# Substitutions in a minibinder against Streptomyces lysin

The target was a lysin from Streptomyces.

Target sequence: MRPKTVTRTLVSVTAAVGIFAGGLAGAGASFAAAAPTAQPAAATEAVVPLAVQNFGLTTTEAKKVQRWLKQYWSYHGSIDGALGTESWKAFQRCLKTYWGYNGQIDGDPGVNTVKALQRLLKAYWGYTGAIDGDPGKDTRAAFKRFANGV

Starting binder sequence: QKFTSDQEARRRMFLIMQEFLHSLKSKELQKKFFEKAMEVLEKAKSPEEALEMLLEVIEEIKKEMQ

In silico complex, binder last:
Amino acid sequence: MRPKTVTRTLVSVTAAVGIFAGGLAGAGASFAAAAPTAQPAAATEAVVPLAVQNFGLTTTEAKKVQRWLKQYWSYHGSIDGALGTESWKAFQRCLKTYWGYNGQIDGDPGVNTVKALQRLLKAYWGYTGAIDGDPGKDTRAAFKRFANGV
Amino acid sequence: QKFTSDQEARRRMFLIMQEFLHSLKSKELQKKFFEKAMEVLEKAKSPEEALEMLLEVIEEIKKEMQ
């Protein structure tokens, strides 16, 4: 008995690599050259290199979230599995539009961002805890369900 | 254990809701639909009832698009 041939070989998602190369080459290739020290103060968003916050998502799960953000919320960054500033700005657009986030679109998943995320997770993804802005165990578990369901 | 498959049903409803929201041209209609969809989730006692109620909301919003 031979391996099953049910697999369609044509994966349209291969464009994701091309998109990253094209879109990233113009601006983003600099993460390998993260040595520029004389940046203007206006580039302070680049001075927050630890804006990545996956809240316990694996790289694969975070990529699923980024694809969802690209499809619906104008995310134009890399699908790299690292929810950084641009990922969180896109998520905050959703949270501001529908989930009661009233803060700035700043890419920082602070307490009010997490409260809005918890509202989404409670509505659709099995979160039963408080809307408290604490990305605790139950929030992270529901966030994984969201990532794997979108 | 009334909703043992709740996550799957909730996932399906989220995806349906997201696609319809994305099809609406007006932010006002999107907000209205979203608010009504949340009421469905609060009031429905089963996935089947939630789907029926969601479809009614969709029809109501479609009439407002005209």
């Amino acid at each position: 008995m031979r391996p099953k041939t049910v697999t369609r070989t044509l994966v349209s998602v291969t464009a994701a690599v091309g998109i990253f190369a094209g879109g990233l080459a113009g601006a983003g290739a600099s993460f390998a050259a993260a040595a520029p020290t004389a940046q203007p103060a206006a580039a302070t968003e680049a001075v927050v290199p630890l804006a990545v916050q996956n809240f316990g998502l694996t790289t694969t799960e975070a990529k699923k979230v980024q694809r969802w953000l690209k499809q619906y919320w104008s995310y134009h960054g890399s699908i790299d599995g690292a929810l950084g500033t641009e990922s969180w700005k896109a998520f905050q657009r959703c949270l501001k539009t529908y989930w009661g986030y009233n803060g700035q679109i700043d890419g920082d998943p602070g307490v009010n961002t997490v409260k809005a995320l918890q509202r989404l997770l409670k509505a659709y993804w099995g979160y039963t805890g408080a809307i408290d802005g604490d990305p605790g165990k139950d929030t992270r578990a529901a966030f994984k369900r969201f990532a794997n369901g979108v | 254990q009334k909703f043992t498959s709740d996550q799957e049903a909730r996932r399906r409803m989220f995806l349906i809701m997201q696609e319809f929201l994305h099809s609406l041209k007006s932010k006002e209609l999107q907000k209205k639909f979203f608010e009504k969809a949340m009421e469905v989730l609060e009031k429905a006692k089963s996935p089947e009832e939630a789907l029926e109620m969601l479809l009614e909301v969709i029809e109501e919003i479609k009439k407002e698009m005209q």

All structures and binding outcomes described here were predicted by computer, and none was measured.

## Mutant 1: R10V and Q18M

The starting design served as the first reference. In its first helix, R10 hydrogen-bonded to the backbone of target A123 and lay against target Y124, while Q18 touched target Y72. With R10V and Q18M, predicted binding was far weaker than the reference's.

The mutant could not be placed reliably on the target. Both substitutions removed polar groups, but their effects could not be separated.

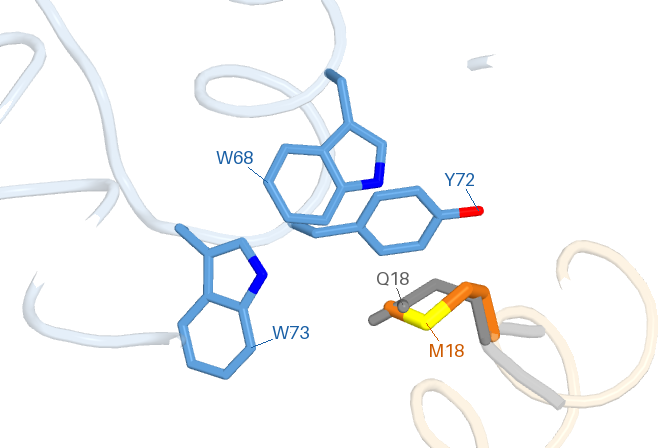
Q18M is shown with the old side chain in gray, the new one in orange, and target W68, Y72 and W73 in blue. Each close-up shows one of several predicted models, with close polar atoms joined by dashes; the text counts only contacts that most of the models share.

## Mutant 2: F34I

F34, in the binder's second helix, rested against target Y98 and W99. The model suggested that F34I hindered recognition of the target.

No dependable complex emerged. A branched aliphatic side chain probably matched those two aromatic residues less well than a flat phenyl ring.

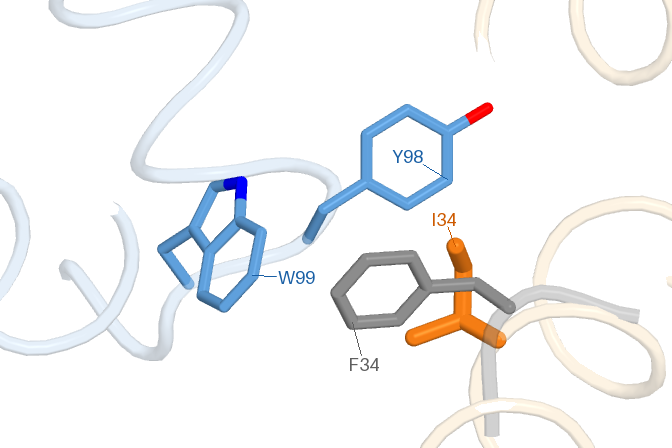
F34I is shown beside target Y98 and W99.

## Mutant 3: R10G and R11K

Two neighboring arginines in the first helix were replaced: R10, which contacted target A123 and Y124, and R11, which lay against target W125 and G149. Put simply, R10G with R11K was predicted to make the binder stick far less tightly.

The binding geometry was uncertain. Glycine may have destabilized the helix, and lysine lacks arginine's broad, flat tip, but neither substitution was tested alone.

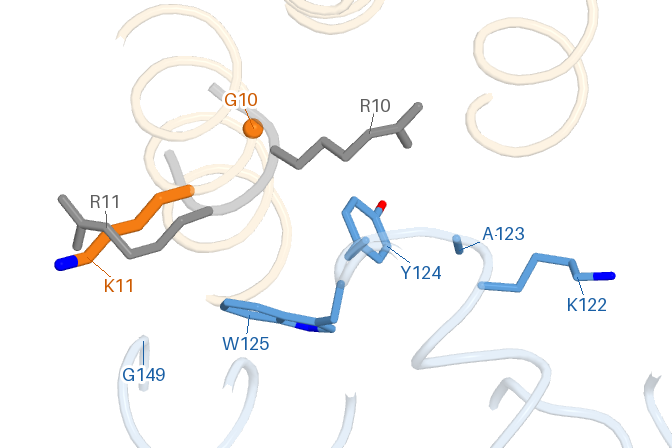
R10G and R11K appear with target K122, A123, Y124, W125 and G149.

## Mutant 4: Q18M and H22F

Q18 and H22 sat a turn apart on the first helix, both touching target Y72. In the prediction, Q18M with H22F seemed to help greatly, and this mutant became the reference.

M18 reached target W68, Y72 and W73, while F22 met Y72 and W73. The binder shifted, bringing its F3 against target N148 and G149 and breaking the hydrogen bond from its R10 to target A123. Greater hydrophobic coverage of the aromatic patch was a likely benefit, although this pair alone did not reveal which substitution mattered.

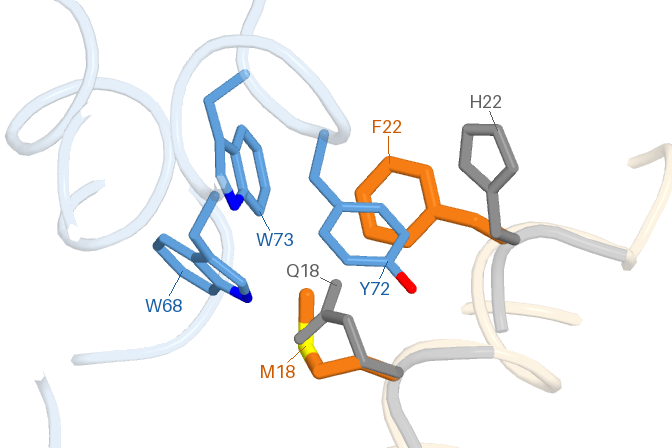
Q18M and H22F are drawn with target W68, Y72 and W73.

## Mutant 5: F34W and K43S

In the second helix, F34 contacted target Y98 and W99, whereas K43 had no consistent partner on the target. With F34W and K43S, the modelled grip was far looser than before.

The model found no convincing arrangement. Tryptophan may have been too bulky despite being aromatic, or serine may have weakened the helix.

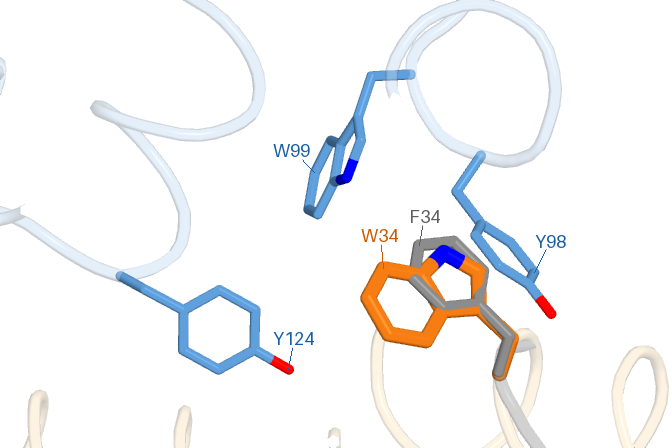
F34W is shown near target Y98, W99 and Y124.

## Mutant 6: F14M and F34K

F14, in the first helix, nestled among target W68, Y124, W125, F146 and V150, and F34 met target Y98 and W99. Between the reference and the mutant carrying F14M and F34K, the better predicted binder was the reference, by far.

The new contacts could not be established. Removing a ring from each of two hydrophobic patches plausibly cost much of the packing.

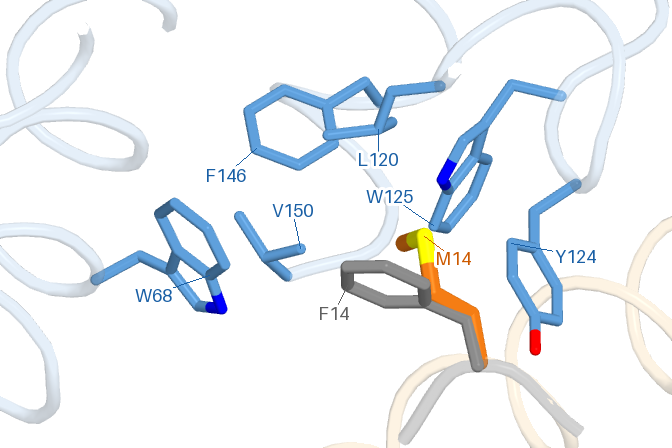
F14M appears among target W68, L120, Y124, W125, F146 and V150.

## Mutant 7: M18Q

This substitution restored the original glutamine where binder M18 touched target W68, Y72 and W73. Computed binding of M18Q was on par with the reference, which therefore kept M18.

In a shifted pose, Q18 hydrogen-bonded to target W68 and lay against W68 and Y72. Binder Q7 gained contact with target R145, while binder F14 and L15 parted from target W68 and V150, respectively. Because this mutant differed from the start only by H22F, the phenylalanine appeared to account for most of the gain in mutant 4.

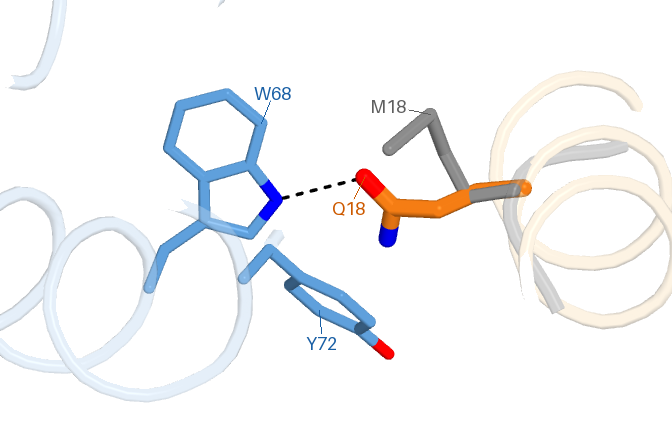
M18Q is shown with target W68 and Y72.

## Mutant 8: F34K

Binder F34, the partner of target Y98 and W99, was now changed to lysine on its own. The model suggested that F34K severely hindered recognition.

No reliable pose was obtained, perhaps because a charged, flexible chain was a poor replacement for a buried ring. F34K was thus enough to cause a large loss, leaving the effect of F14M in mutant 6 unknown.

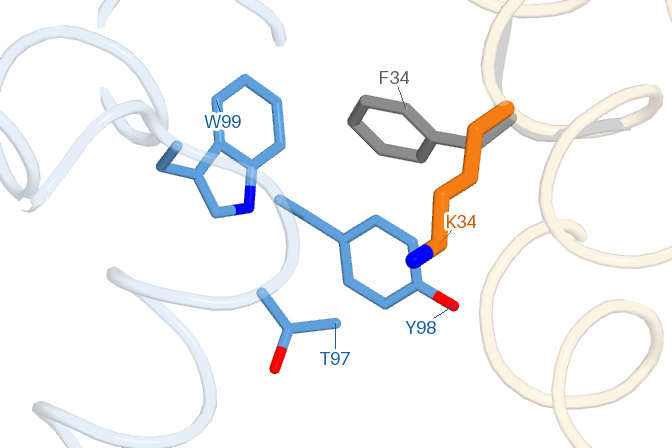
F34K is drawn beside target T97, Y98 and W99.

## Mutant 9: A37F

A37, in the second helix, only grazed target Y124. A37F was predicted to make the binder stick much less tightly.

The new ring did settle against target Y124, but the binder moved and its F3 lost target R145, N148 and G149. Added bulk in one place apparently displaced useful packing in another.

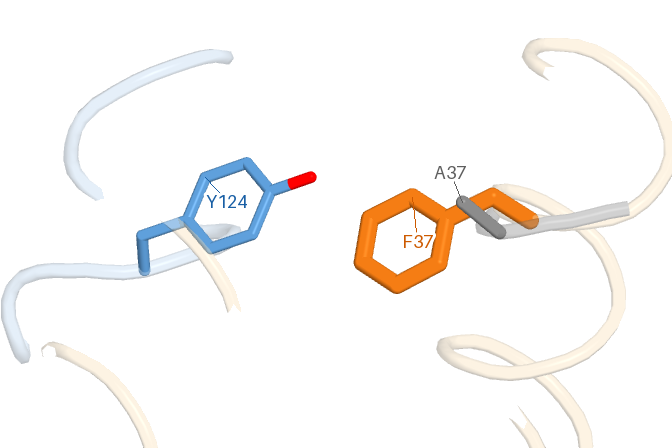
A37F is shown next to target Y124.

## Mutant 10: D6I and E19D

In the first helix, D6 made no lasting target contact and E19 just brushed target Y72. D6I with E19D seemed to hurt predicted binding.

The new residues were as peripheral as the old ones. Binder R10 regained its hydrogen bond to target A123 and its packing against Y124, but binder F3 left target R145, N148 and G149. That loss may have outweighed the gains, though neither substitution could be singled out.

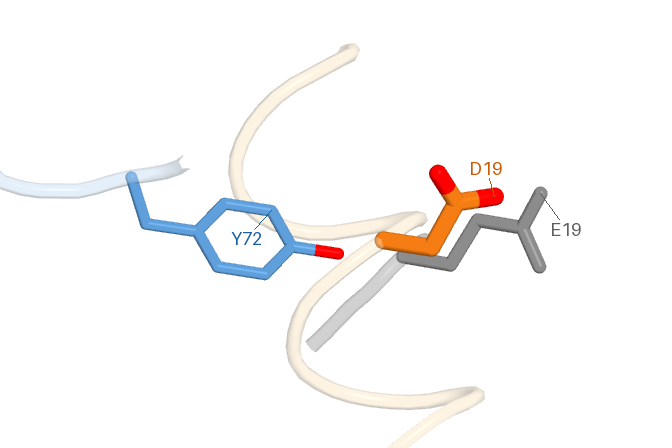
E19D appears with target Y72.

## Mutant 11: F22K

F22, in the first helix, covered target Y72 and W73. The F22K mutant's predicted grip was far looser than the reference's.

K22 kept target Y72 but not W73, and binder L15 lost target V150. Binder Q7 gained contact with target W125, and Q7 and R10 formed hydrogen bonds to the target backbone at Y124 and A123, respectively. These additions apparently could not make up for the missing ring.

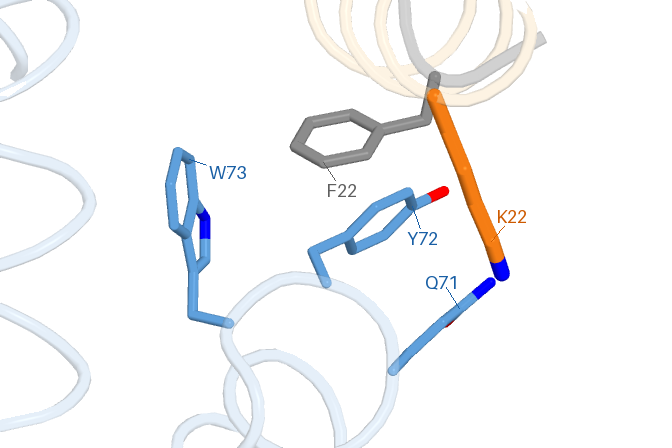
F22K is shown with target Q71, Y72 and W73.

## Mutant 12: M13R and F34R

M13, in the first helix, lightly touched target Y124, while F34 lay against target Y98 and W99. Given the reference and the mutant with M13R and F34R, the model strongly favored the reference.

The mutant's placement was unresolved. Positive charge at position 34 was probably unsuitable, as with lysine, although M13R could have contributed.

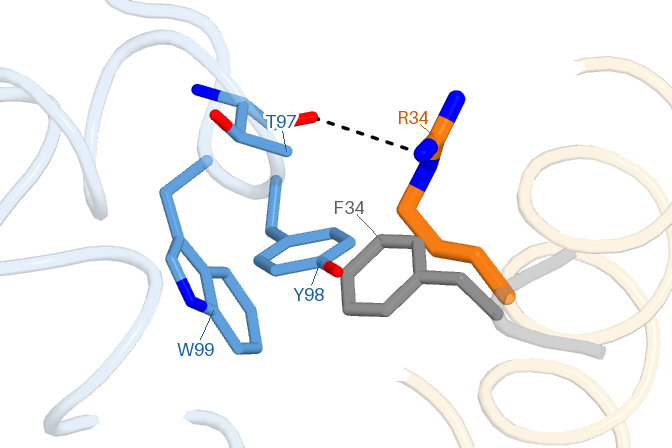
F34R is drawn near target T97, Y98 and W99.

## Mutant 13: R11F and F22A

Binder R11 contacted target W125 and G149 and hydrogen-bonded to the G149 backbone, while binder F22 met target Y72 and W73. With R11F and F22A, computed binding was far weaker than the reference's.

There was no trustworthy complex to inspect. A phenylalanine side chain cannot donate arginine's hydrogen bond, and alanine cannot cover a ring's surface, so either could have been costly.

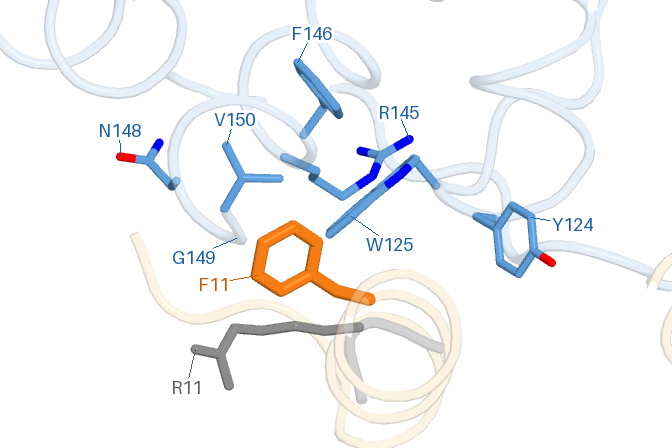
R11F appears with target residues including W125, R145, F146 and G149.

## Mutant 14: F22Y and Q30L

Binder F22 rested on target Y72 and W73, and Q30, in the second helix, skimmed target Y98. The model suggested that F22Y with Q30L greatly impaired recognition.

No clear binding mode emerged. Tyrosine's hydroxyl might have been hard to bury, but the loss could equally have come from Q30L.

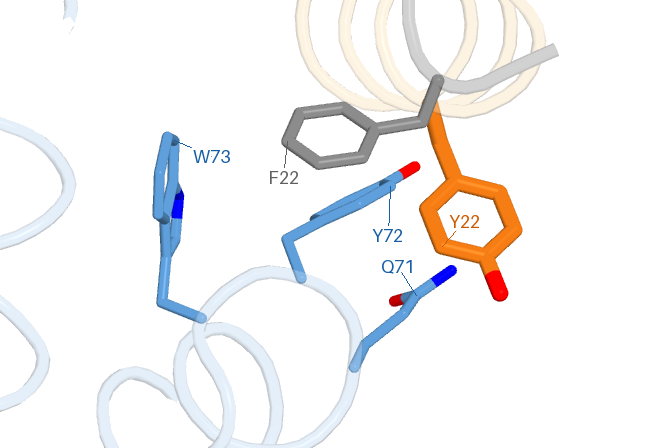
F22Y is shown beside target Q71, Y72 and W73.

## Mutant 15: F34V

Valine replaced the binder's F34 ring, which lay against target Y98 and W99. Put simply, F34V was expected to make the binder stick far less tightly.

V34 scarcely reached target Y98. The binder shifted, and although its R10 gained target Y124, its M18, M38 and L41 lost target W68, W99 and A123, respectively. The ring therefore seemed to help seat both helices.

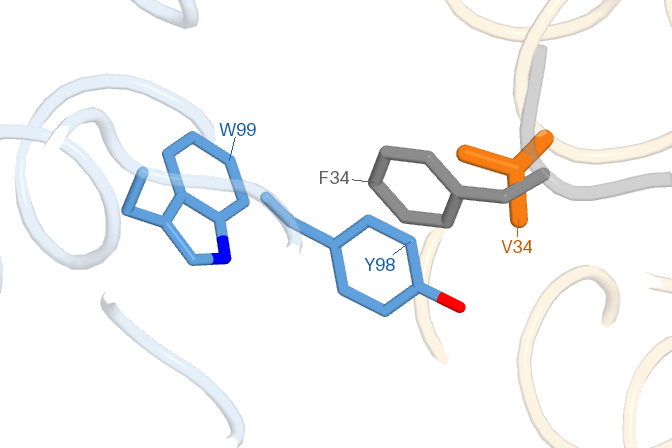
F34V is drawn with target Y98 and W99.

## Mutant 16: R10V and A44H

In the reference, R10 made only glancing contact with target Y124, and A44 sat in a loop with no stable target partner. R10V with A44H seemed to hurt modelled binding badly.

V10 lay against target Y124, H44 found no steady partner, and the pose changed, separating binder L15 from target V150. These contacts did not readily explain so large a loss. Valine, like glycine, suits a helix less well than arginine, which may have mattered.

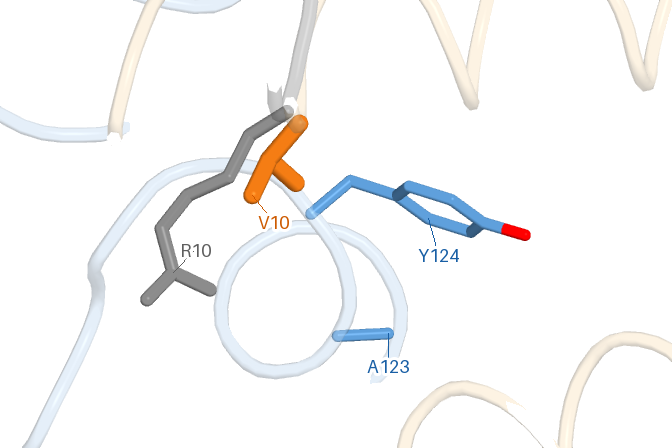
R10V appears beside target A123 and Y124.

## Mutant 17: A9I

A9, in the first helix, had no persistent contact with the target. The A9I mutant's predicted grip was tighter than before, and it became the reference.

I9 had no persistent target contact either. However, the binder repositioned so that its Q7 hydrogen-bonded to the backbone of target Y124 and touched target W125 and R145. The benefit was probably indirect, arising from how the helix sat on the target.

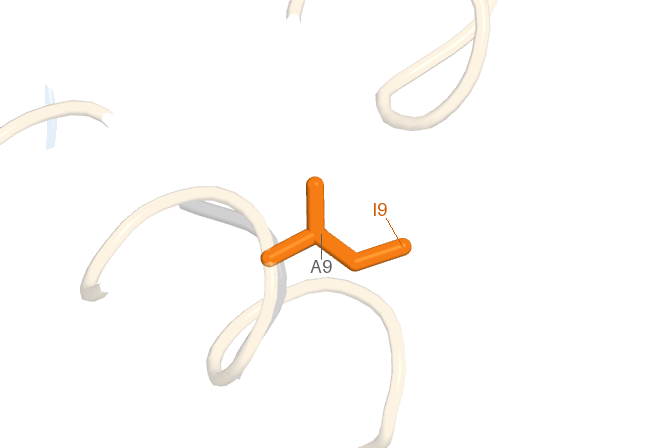
A9I is shown with no target residue close enough to be drawn.

## Mutant 18: F22A

Binder F22, which contacted target Y72 and W73, was shortened to alanine alone. Of the reference and F22A, the reference was by far the better predicted binder.

The mutant had no well-defined pose. A methyl group presumably could not span the two target rings, consistent with the importance of F22 inferred from mutants 7 and 11.

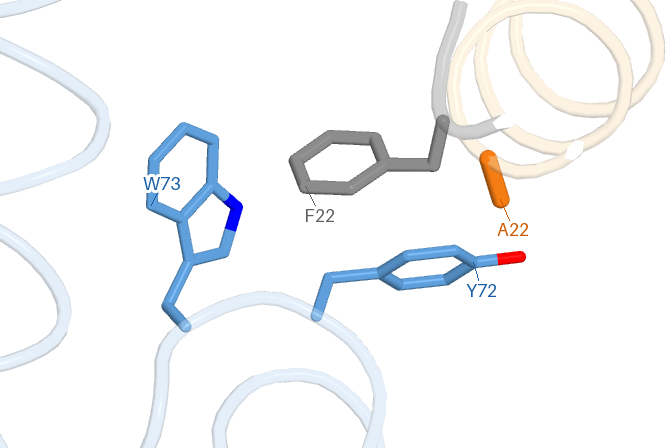
F22A is drawn with target Y72 and W73.

## Mutant 19: L15G and F34L

L15, in the first helix, lightly contacted target G149 and V150, while F34 met target Y98 and W99. With L15G and F34L, predicted binding was far weaker than the reference's.

The complex could not be modelled with confidence. Leucine kept the hydrophobicity of position 34 but not its flat shape, and glycine may have loosened the first helix. Either could explain the result.

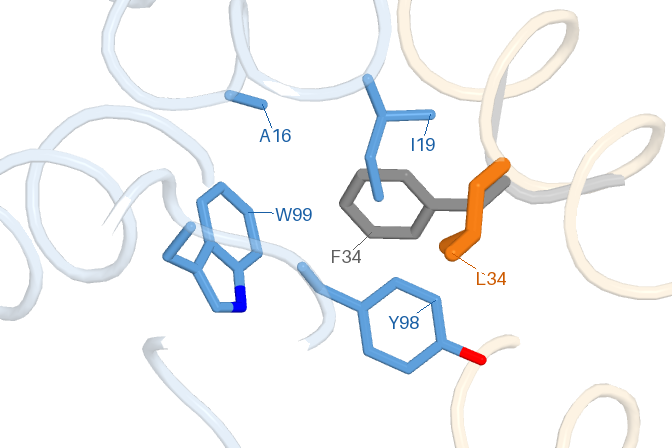
F34L appears with target A16, I19, Y98 and W99.

## The design with A9I, Q18M and H22F

Mutant 17 was the best design overall. It carried A9I, Q18M and H22F, had a confidently modelled interface, and was predicted to bind far better than the start.

Final binder sequence: QKFTSDQEIRRRMFLIMMEFLFSLKSKELQKKFFEKAMEVLEKAKSPEEALEMLLEVIEEIKKEMQ

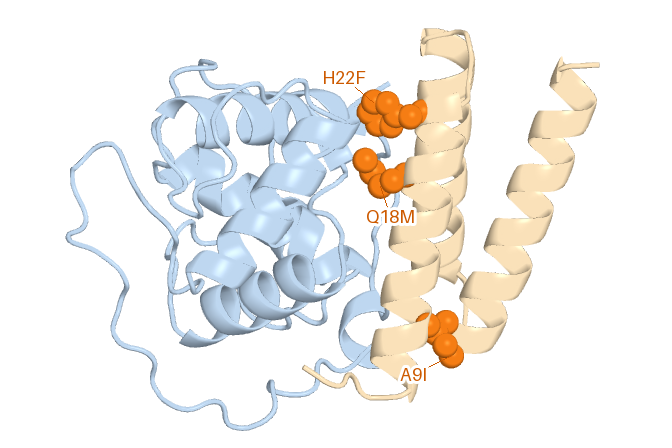
The whole final complex is shown with the target in pale blue, the binder in pale orange, and the A9I, Q18M and H22F side chains as orange spheres.

## What this target wanted from a binder

The predictions favored phenylalanines against the target's aromatic surface. Binder F22 covered target Y72 and W73 and outperformed histidine, lysine and alanine. Binder F34 met target Y98 and W99 and outperformed isoleucine, valine and lysine. Binder F14 sat among target W68, Y124, W125, F146 and V150, though it was never changed alone. Around these rings, binder M13, M17, L21, M38 and L41 supplied hydrophobic packing, while position 18 accepted methionine or glutamine about equally.

Near the binder's N-terminus, the favored design held F3 against target R145, N148 and G149, with Q7 and R11 hydrogen-bonding to the target backbone. Isoleucine at position 9 helped from outside the interface. Every mutant lacking R10 or R11 fared much worse, although each carried two substitutions.

The predictions argued against small or positively charged residues at binder positions 22 and 34, and against a bulky ring at 37. Tyrosine at 22, tryptophan at 34 and glycine within the first helix were also suspect, but were seen only in pairs. Extra hydrogen bonds accompanied better predicted binding only when the packing of F3, F22 and F34 was preserved.